User: How can a nanobody grip a site that mixes greasy side chains, charged groups and loop backbone? The target is 2-dehydro-3-deoxy-D-gluconate 5-dehydrogenase from the Terrabacteria group.

Target sequence: MFTKNFALEMAPYGILANAIAPGGIITAGTSNLSADGAADEQMKAMLEKFARQIPLGRMGNLDDIGKVAVFLASQAADYMTGSLVVVDGGRLLA

Starting nanobody, numbered sequentially: DVQLVESGGGLVQPGGSLRLSCAASESIIRNHLVAWYRQGPGEQRELVAVILINGGTPYADSVKGRFTISRDNAKNMVYLLMSNLRPEDTAVYYCNRGSRSPWGQGTQVTVSS

Predicted starting complex, target first:
């Protein structure tokens, strides 16, 4: 794993290295609320069916990932290096 | 604003295959979902397949197992591989990013013996 090797090399210099593995993410620009009402309903229904496979019961968004990135850059993560943080609402467990 | 251009339609016999292409003018496809819709004569537009940013690919029940959506981020292309085509698949096919995107001209697929 590149992240683990890089984290090990940088640790003597006090440099932390972590990675995020996102899953089940939909962007804010794809809220499925287009001007075409029928397409909006079909997209919503299809994504709701797909989201039922996600244990948290919803699609993720960029904010869900961004919050984790902010955490990894913060002092709260000062003893974390070489980690892969999965942010997928539990999708891989299902 | 990004333009999405559909191509690859044509006349095929039942049981045949076609691959449709959705080209973007810019490298924005990797940051958005892309969807294929179709509209048959006198029918409402039907959502058939979606490809999500992280690669999830939901399908309508009417096409599941026969259609495959894929993305090539390096080429800014999304594809719809249609297999085992039926006359009921005859429609104009459109690709779209969902909300706020205008519809393109589409590409005609005709399945006829």
């Amino acid at each position: 794993m590149f992240t683990k090797n890089f984290a090990l090399e940088m640790a003597p210099y006090g440099i932390l290295a972590n990675a995020i593995a996102p899953g089940g993410i939909i962007t804010a620009g794809t809220s499925n609320l287009s001007a075409d009402g029928a397409a909006d309903e079909q997209m919503k229904a299809m994504l709701e069916k797909f989201a039922r496979q996600i244990p948290l019961g919803r699609m993720g968004n960029l904010d869900d990932i961004g919050k984790v990135a902010v955490f990894l850059a913060s002092q709260a993560a000062d003893y974390m290096t070489g980690s892969l943080v999965v942010v997928d609402g539990g999708r891989l467990l299902a | 604003d990004v333009q999405l251009v559909e191509s690859g339609g044509g006349l095929v016999q039942p049981g045949g295959s076609l691959r449709l292409s959705c080209a973007a003018s810019e490298s924005i496809i990797r940051n958005h979902l892309v969807a294929w819709y179709r509209q048959g004569p006198g029918e409402q537009r039907e959502l058939v397949a979606v490809i999500l940013i992280n690669g999830g690919t939901p399908y309508a029940d009417s096409v599941k197992g026969r259609f495959t959506i894929s993305r090539d981020n390096a080429k800014n292309m999304v594809y719809l591989l249609m297999s085992n085509l039926r006359p009921e698949d005859t429609a104009v096919y459109y690709c779209n990013r969902g909300s706020r995107s205008p519809w393109g001209q589409g590409t005609q697929v005709t399945v006829s013996s």

Model: It has to cover nonpolar surface while giving any polar group it buries a partner. All structures and binding effects here are computed, not measured. Each mutant is compared with the baseline, the best design so far, and substitutions are always in the binder.

User: Take V to I at position 50 and I to G at 53, in CDR2. V50 rests on target M43 and M46, and I53 on target T27.

Model: Predicted binding is unchanged, so the starting design remains the baseline. I50 additionally reaches target L47, while G53 has no steady contact. Gain and loss may cancel.

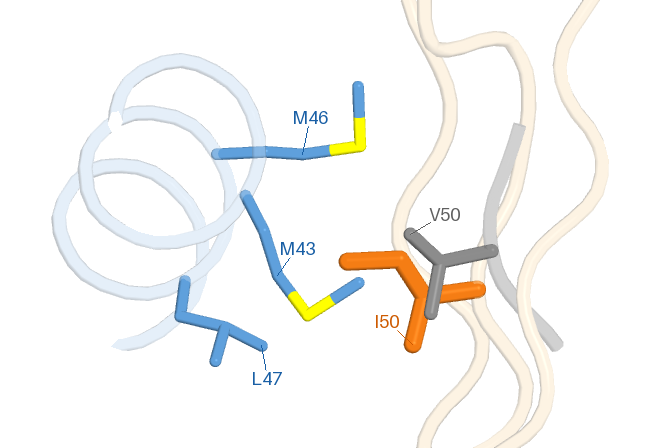
V to I at position 50 near target M43, M46 and L47, with the old side chain gray, the new one orange and target residues blue. Only one of the repeated predictions is pictured each time, with dashes for its possible hydrogen bonds; the discussion ignores those that don't recur across predictions.

User: What about T to V at position 57? T57 only grazes target F50.

Model: The modelled interface is no better or worse. V57 grazes the same ring, so the hydroxyl probably matters little.

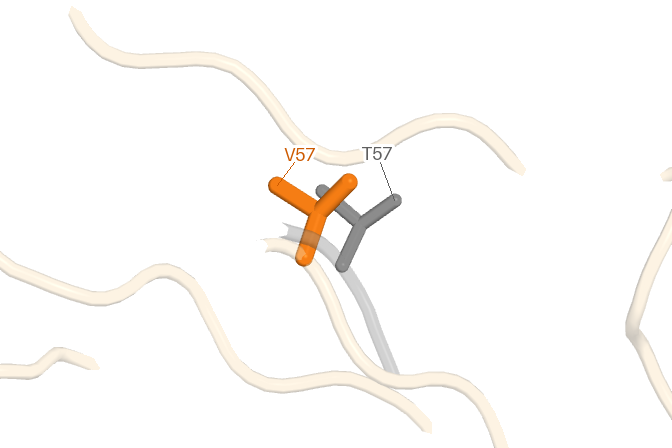
T to V at position 57, with no target residue close enough to draw.

User: And I to V at position 53, with S to G at 99 in CDR3? I53 meets target T27, and S99 brushes target L33 and S34.

Model: Predicted binding is about the same, and the baseline stays. The mutant's placement is uncertain, however, so there are no reliable contacts to interpret.

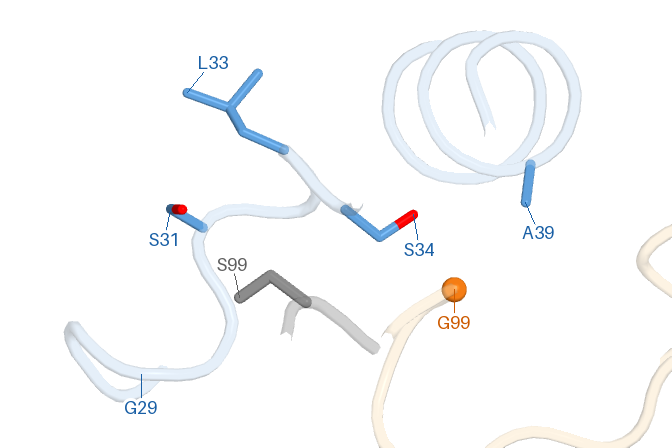
S to G at position 99, overlaid on the earlier pose near target L33, S34 and A39.

User: How about P to V at position 58 and R to S at 100? P58 lies against target M46 and F50, and R100 skims target S34.

Model: The pair is computed to be neutral and is not kept. V58 adds target K49, as does a backbone hydrogen bond from binder Y59, while S100 stays peripheral. The contacts don't explain why these additions bring no gain.

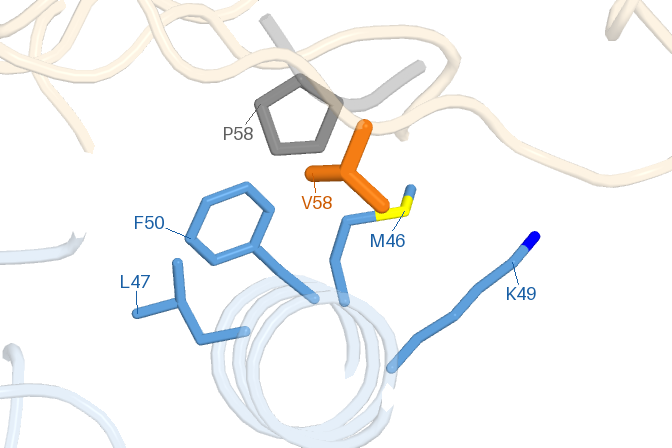
P to V at position 58 beside target M46, K49 and F50.

User: Consider L to Y at position 33 in CDR1, with V to A at 50. Binder L33 touches target T30, and V50 touches target M43 and M46.

Model: Again predicted binding is unchanged. Y33 meets target L33 and M43, A50 retains only target M43, and binder L52 picks up target L47. The larger residue may compensate for the smaller.

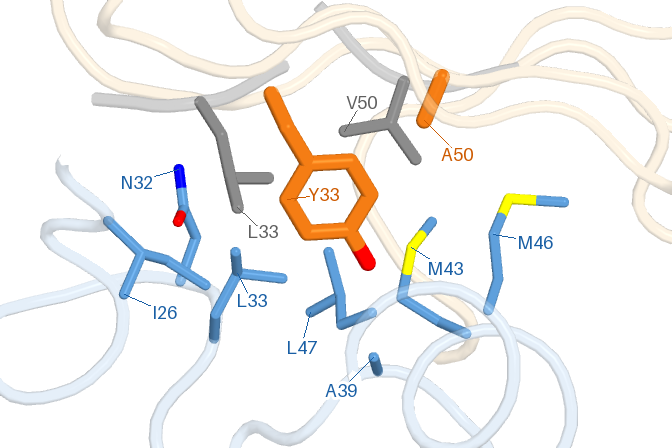
L to Y at position 33 and V to A at 50, near target L33, M43 and M46.

User: What of A to P at position 35 and R to V at 100? They lightly touch target M43 and S34, respectively.

Model: The modelled interface holds level, leaving the baseline in place. P35 settles against target M43 and V100 has no lasting contact, apparently a minor trade.

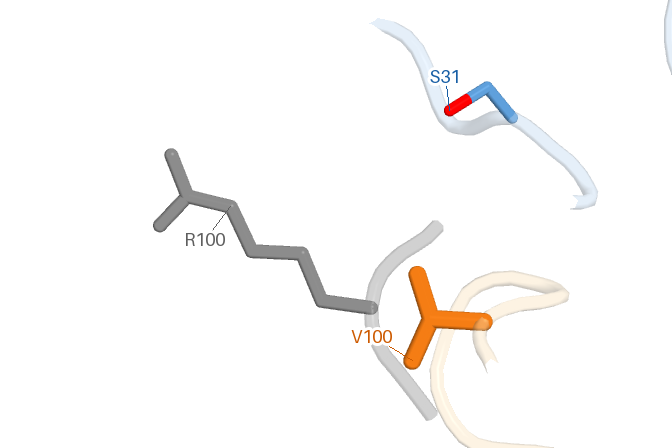
R to V at position 100 near target S31, with the old binder overlaid on the new pose.

User: Suppose V to I at position 34 and N to F at 54. V34 has no steady target contact, and N54 sits against target G23 and G24.

Model: The modelled interface improves, making this the baseline. F54 lies on target P22 and I25, and binder R100 now meets target L33. A ring covering nonpolar surface is the likely reason, though I34, still out of contact, could contribute indirectly.

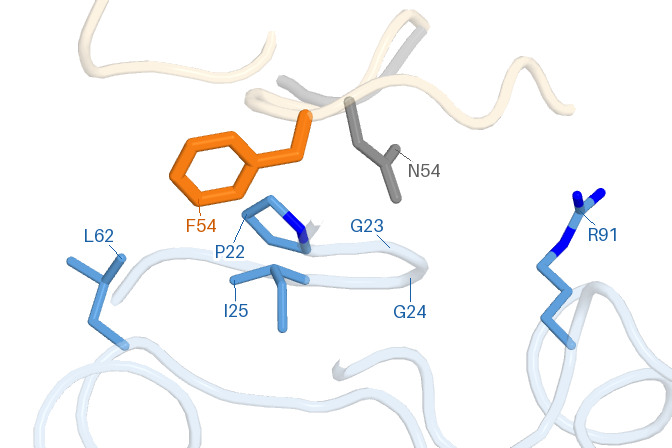
N to F at position 54 among target P22, G23, G24, I25 and L62.

User: Now G to D at position 56 and S to T at 101? G56 grazes target F50, and S101 makes no steady contact.

Model: Predicted binding is improved, and both carry forward. D56 hydrogen-bonds to the backbone of target G24 and leans on target F50, which binder L52 leaves. T101 remains out of contact. A carboxylate satisfying loop backbone plausibly helps, but the substitutions aren't separated.

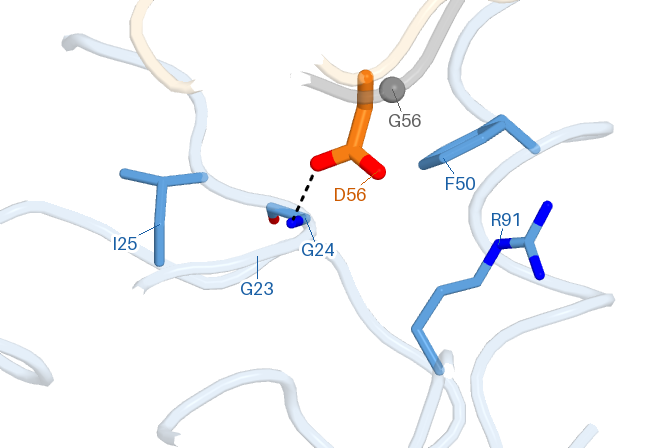
G to D at position 56 near target G24, F50 and R91.

User: What happens with F to N at position 54 and D to R at 56? In this baseline F54 covers target P22, I25 and L62, and D56 engages target G24 and F50.

Model: The modelled interface deteriorates sharply, and the pair is dropped. No dependable pose emerges. Losing the ring while replacing a hydrogen-bond acceptor with a long cation may undo this loop's fit.

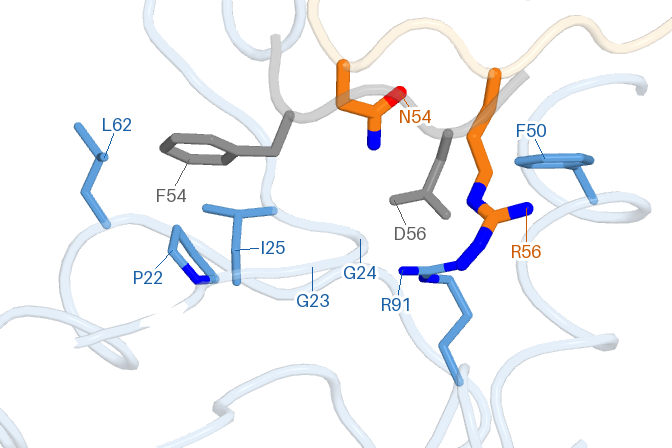
F to N at position 54 and D to R at 56, near target P22, G24, I25 and R91.

User: And F to I at position 54 alone, replacing the ring on target P22, I25 and L62?

Model: That is computed to be unfavorable, so F54 stays. I54 keeps target P22 and I25 but misses L62, although binder D56 gains target G23. Being nonpolar seems insufficient without the ring's reach.

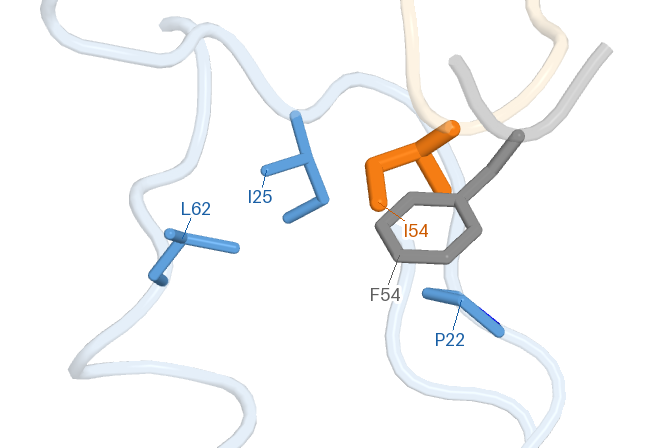
F to I at position 54 beside target P22, I25 and L62.

User: What about F to N at position 54, on that same patch, with D to G at 56, which meets target G24 and F50?

Model: Predicted binding is greatly reduced, and neither is kept. N54 touches only target I25, and G56 loses the hydrogen bond. Binder L52 regains target F50 and R100 bonds to target L33's backbone, without making up the loss. Since I34 and T101 remain, F54 and D56 together appear to supply much of the earlier gains.

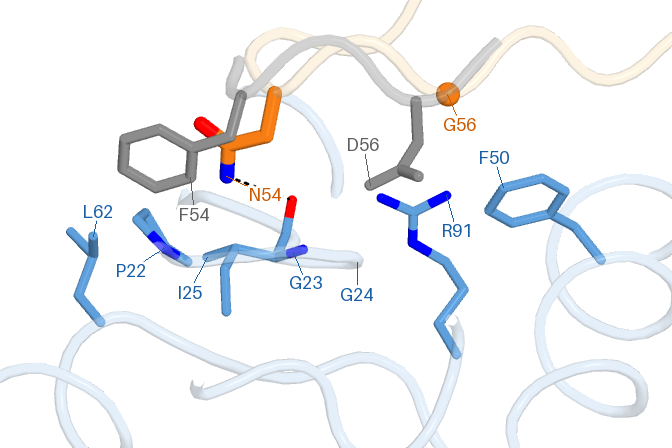
F to N at position 54 and D to G at 56, near target G24, I25, F50 and L62.

User: Take P to I at position 58 and G to W at 98. P58 contacts target M46 and F50, while G98 skims target T30, L33 and M43.

Model: The pair is computed to be favorable and becomes the baseline. I58 keeps proline's partners. W98 spreads across target T30, S31, D40, M43, K44 and L47, hydrogen-bonding to D40. Binder L52 gains target G24, and V50 loses target M46. The indole probably fills vacant space, though its share isn't isolated.

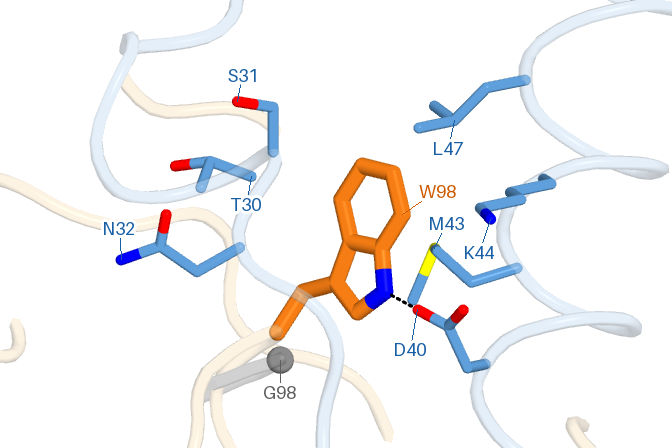
G to W at position 98 among target T30, D40, M43, K44 and L47.

User: How does S to A at position 99 fare? S99 loosely touches target N32 through A35.

Model: Predicted binding is improved, and A99 joins the baseline. It rests on target A39 and D40 and pairs backbone to backbone with target D36. Binder T101 now hydrogen-bonds to target S34's backbone and touches D36, while W98 gives up target T30 and K44. Removing the hydroxyl seems to let the loops settle together.

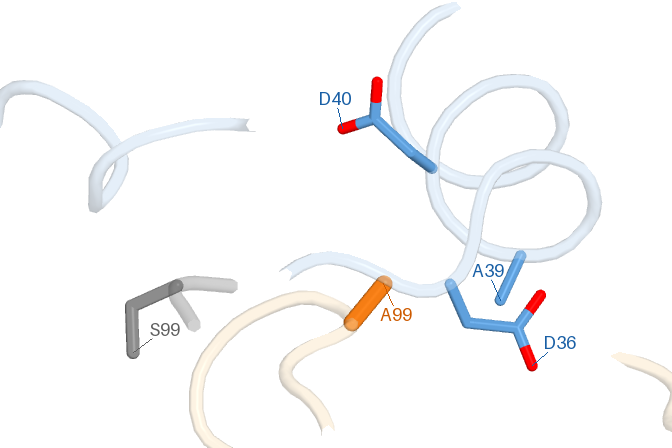
S to A at position 99 near target D36, A39 and D40, with the old binder overlaid on the new pose.

User: And F to T at position 54 with R to L at 100? F54 covers target P22, I25 and L62, and R100 brushes target S34 and A35.

Model: The modelled interface deteriorates, so the baseline stands. T54 touches target P22, G23 and I25 and hydrogen-bonds to the G24 and I25 backbone, while L100 meets target L33. Losing target L62 again coincides with a setback, though L100 may share responsibility.

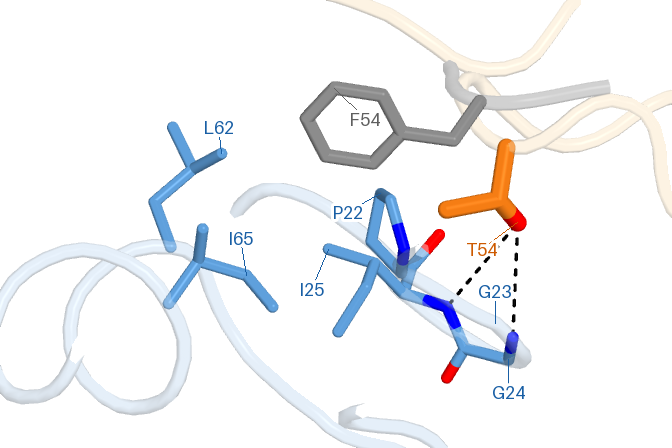
F to T at position 54 near target P22, G24, I25 and L62.

User: What about V to Q at position 50, where V50 rests on target M43?

Model: It is computed to be strongly unfavorable and is discarded. The pose is unreliable, but an amide probably finds no partner among these greasy side chains.

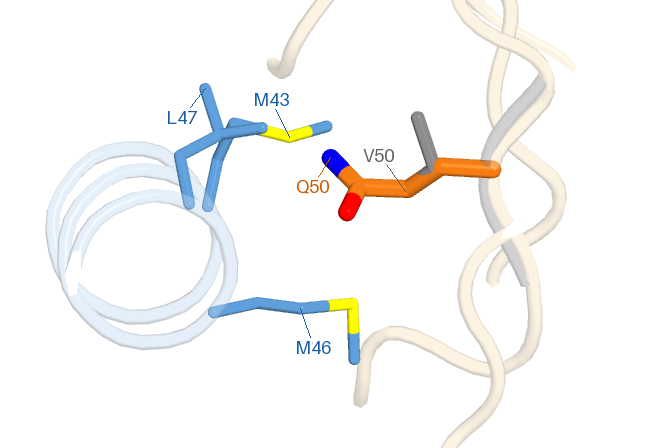
V to Q at position 50, overlaid on the earlier pose near target M43, M46 and L47.

User: Consider V to I at position 50 with W to K at 98. V50 touches target M43, and W98 bonds to target D40 and covers M43 and L47.

Model: Predicted binding is reduced, so both are left behind. I50 reaches target M43 and M46, but K98 finds no steady partner, and binder A99 and T101 lose their hydrogen bonds. Since I50 was tolerated in an earlier pair, the missing indole is the likelier cause.

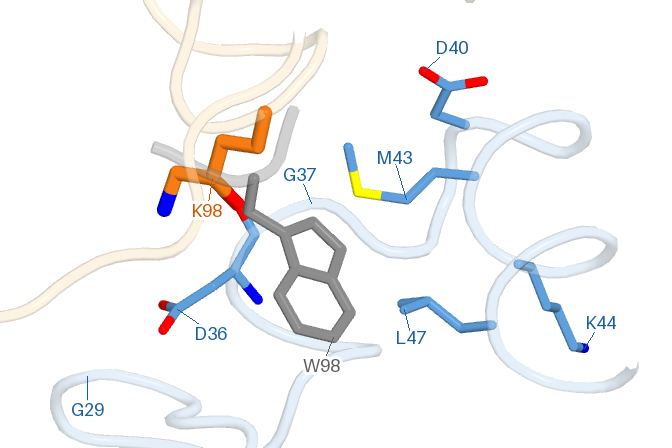
W to K at position 98 near target D40, M43 and L47.

User: What of L to F at position 52 and A to G at 99? L52 contacts target G24 and I26, and A99 meets target D36, A39 and D40.

Model: The modelled interface deteriorates badly, and the baseline holds. F52 shifts to target L47, F50 and M59, while binder L33 and W98 gain other contacts. G99 bonds to target S34 instead of D36, and binder T101 loses its hydrogen bonds. Glycine's flexibility may unsettle the loop pairing.

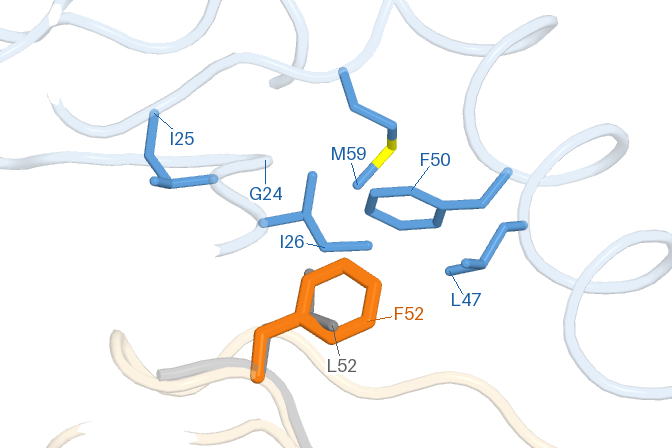
L to F at position 52 among target G24, I26, L47, F50 and M59.

User: And L to F at position 52, again from target G24 and I26, with Y to F at 59, which grazes target M46?

Model: This pair is computed to be unfavorable and is not adopted. F52 makes the same shift, while F59 stays marginal. Binder L33 and W98 gain target I26, with L33 leaving target M43. The bulkier residue at 52 may disturb its neighbors, though it never appears alone.

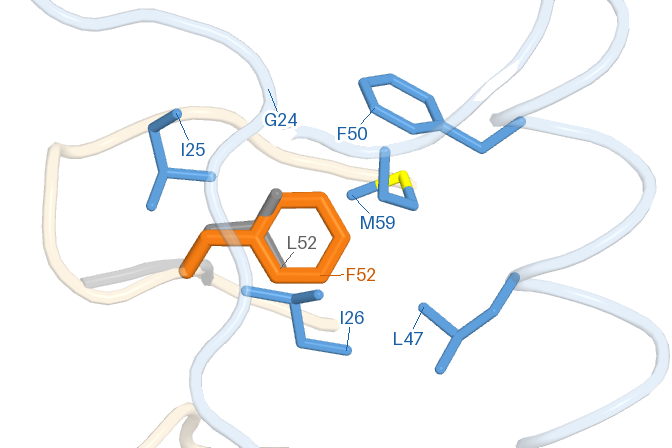
L to F at position 52 near target I26, L47, F50 and M59.

User: How about L to V at position 33 and T to Y at 101? Binder L33 touches target M43, and T101 bonds to target S34 and rests on D36.

Model: Predicted binding is reduced. V33 and binder W98 meet target I26, which binder L52 loses. Y101 has no steady contact, and binder A99 releases target D36 and A39. Tyrosine may be too large for the close loop pairing.

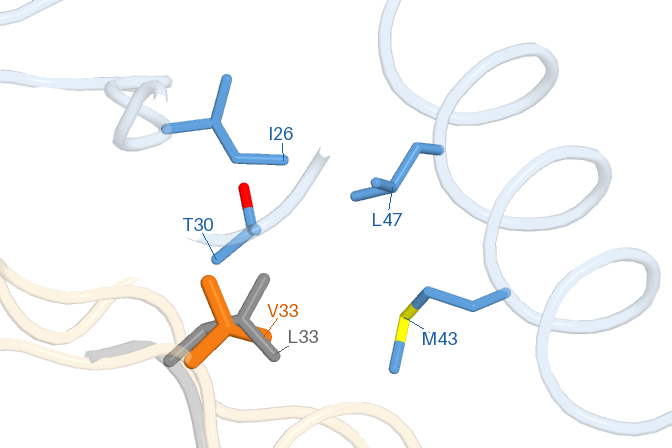
L to V at position 33 near target I26, T30 and M43.

User: Which design comes out best overall?

Model: The baseline that gained A99, which also carries I34, F54, D56, I58, W98 and T101. Its predicted binding is greatly improved over the start, and its modelled interface is confident.

Final sequence: DVQLVESGGGLVQPGGSLRLSCAASESIIRNHLIAWYRQGPGEQRELVAVILIFGDTIYADSVKGRFTISRDNAKNMVYLLMSNLRPEDTAVYYCNRWARTPWGQGTQVTVSS

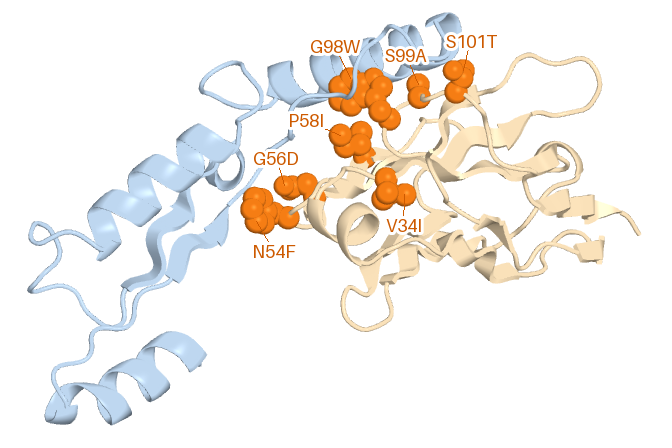
The whole final complex, target pale blue and binder pale orange, with side chains that differ from the start as orange spheres.

User: What does this target want from a binder?

Model: The predictions favor nonpolar cover for target M43, M46, L47 and F50, supplied by binder L33, L47, V50, I58 and W98, whose indole also bonds to target D40. In CDR2, they favor leucine at 52, a ring at 54 spanning target P22, I25 and L62, and aspartate at 56, which bonds to target G24's backbone and forms a salt bridge with R91 in the final model. In CDR3, compact A99 and T101 suit backbone pairing with target D36 and S34. Framework R45 and D61 add salt bridges to target D36 and K49.

The predictions argue against glutamine at 50 and smaller residues at 54. With less certainty, because these came in pairs, they also disfavor phenylalanine at 52, arginine or glycine at 56, lysine at 98, glycine in place of A99 and tyrosine at 101.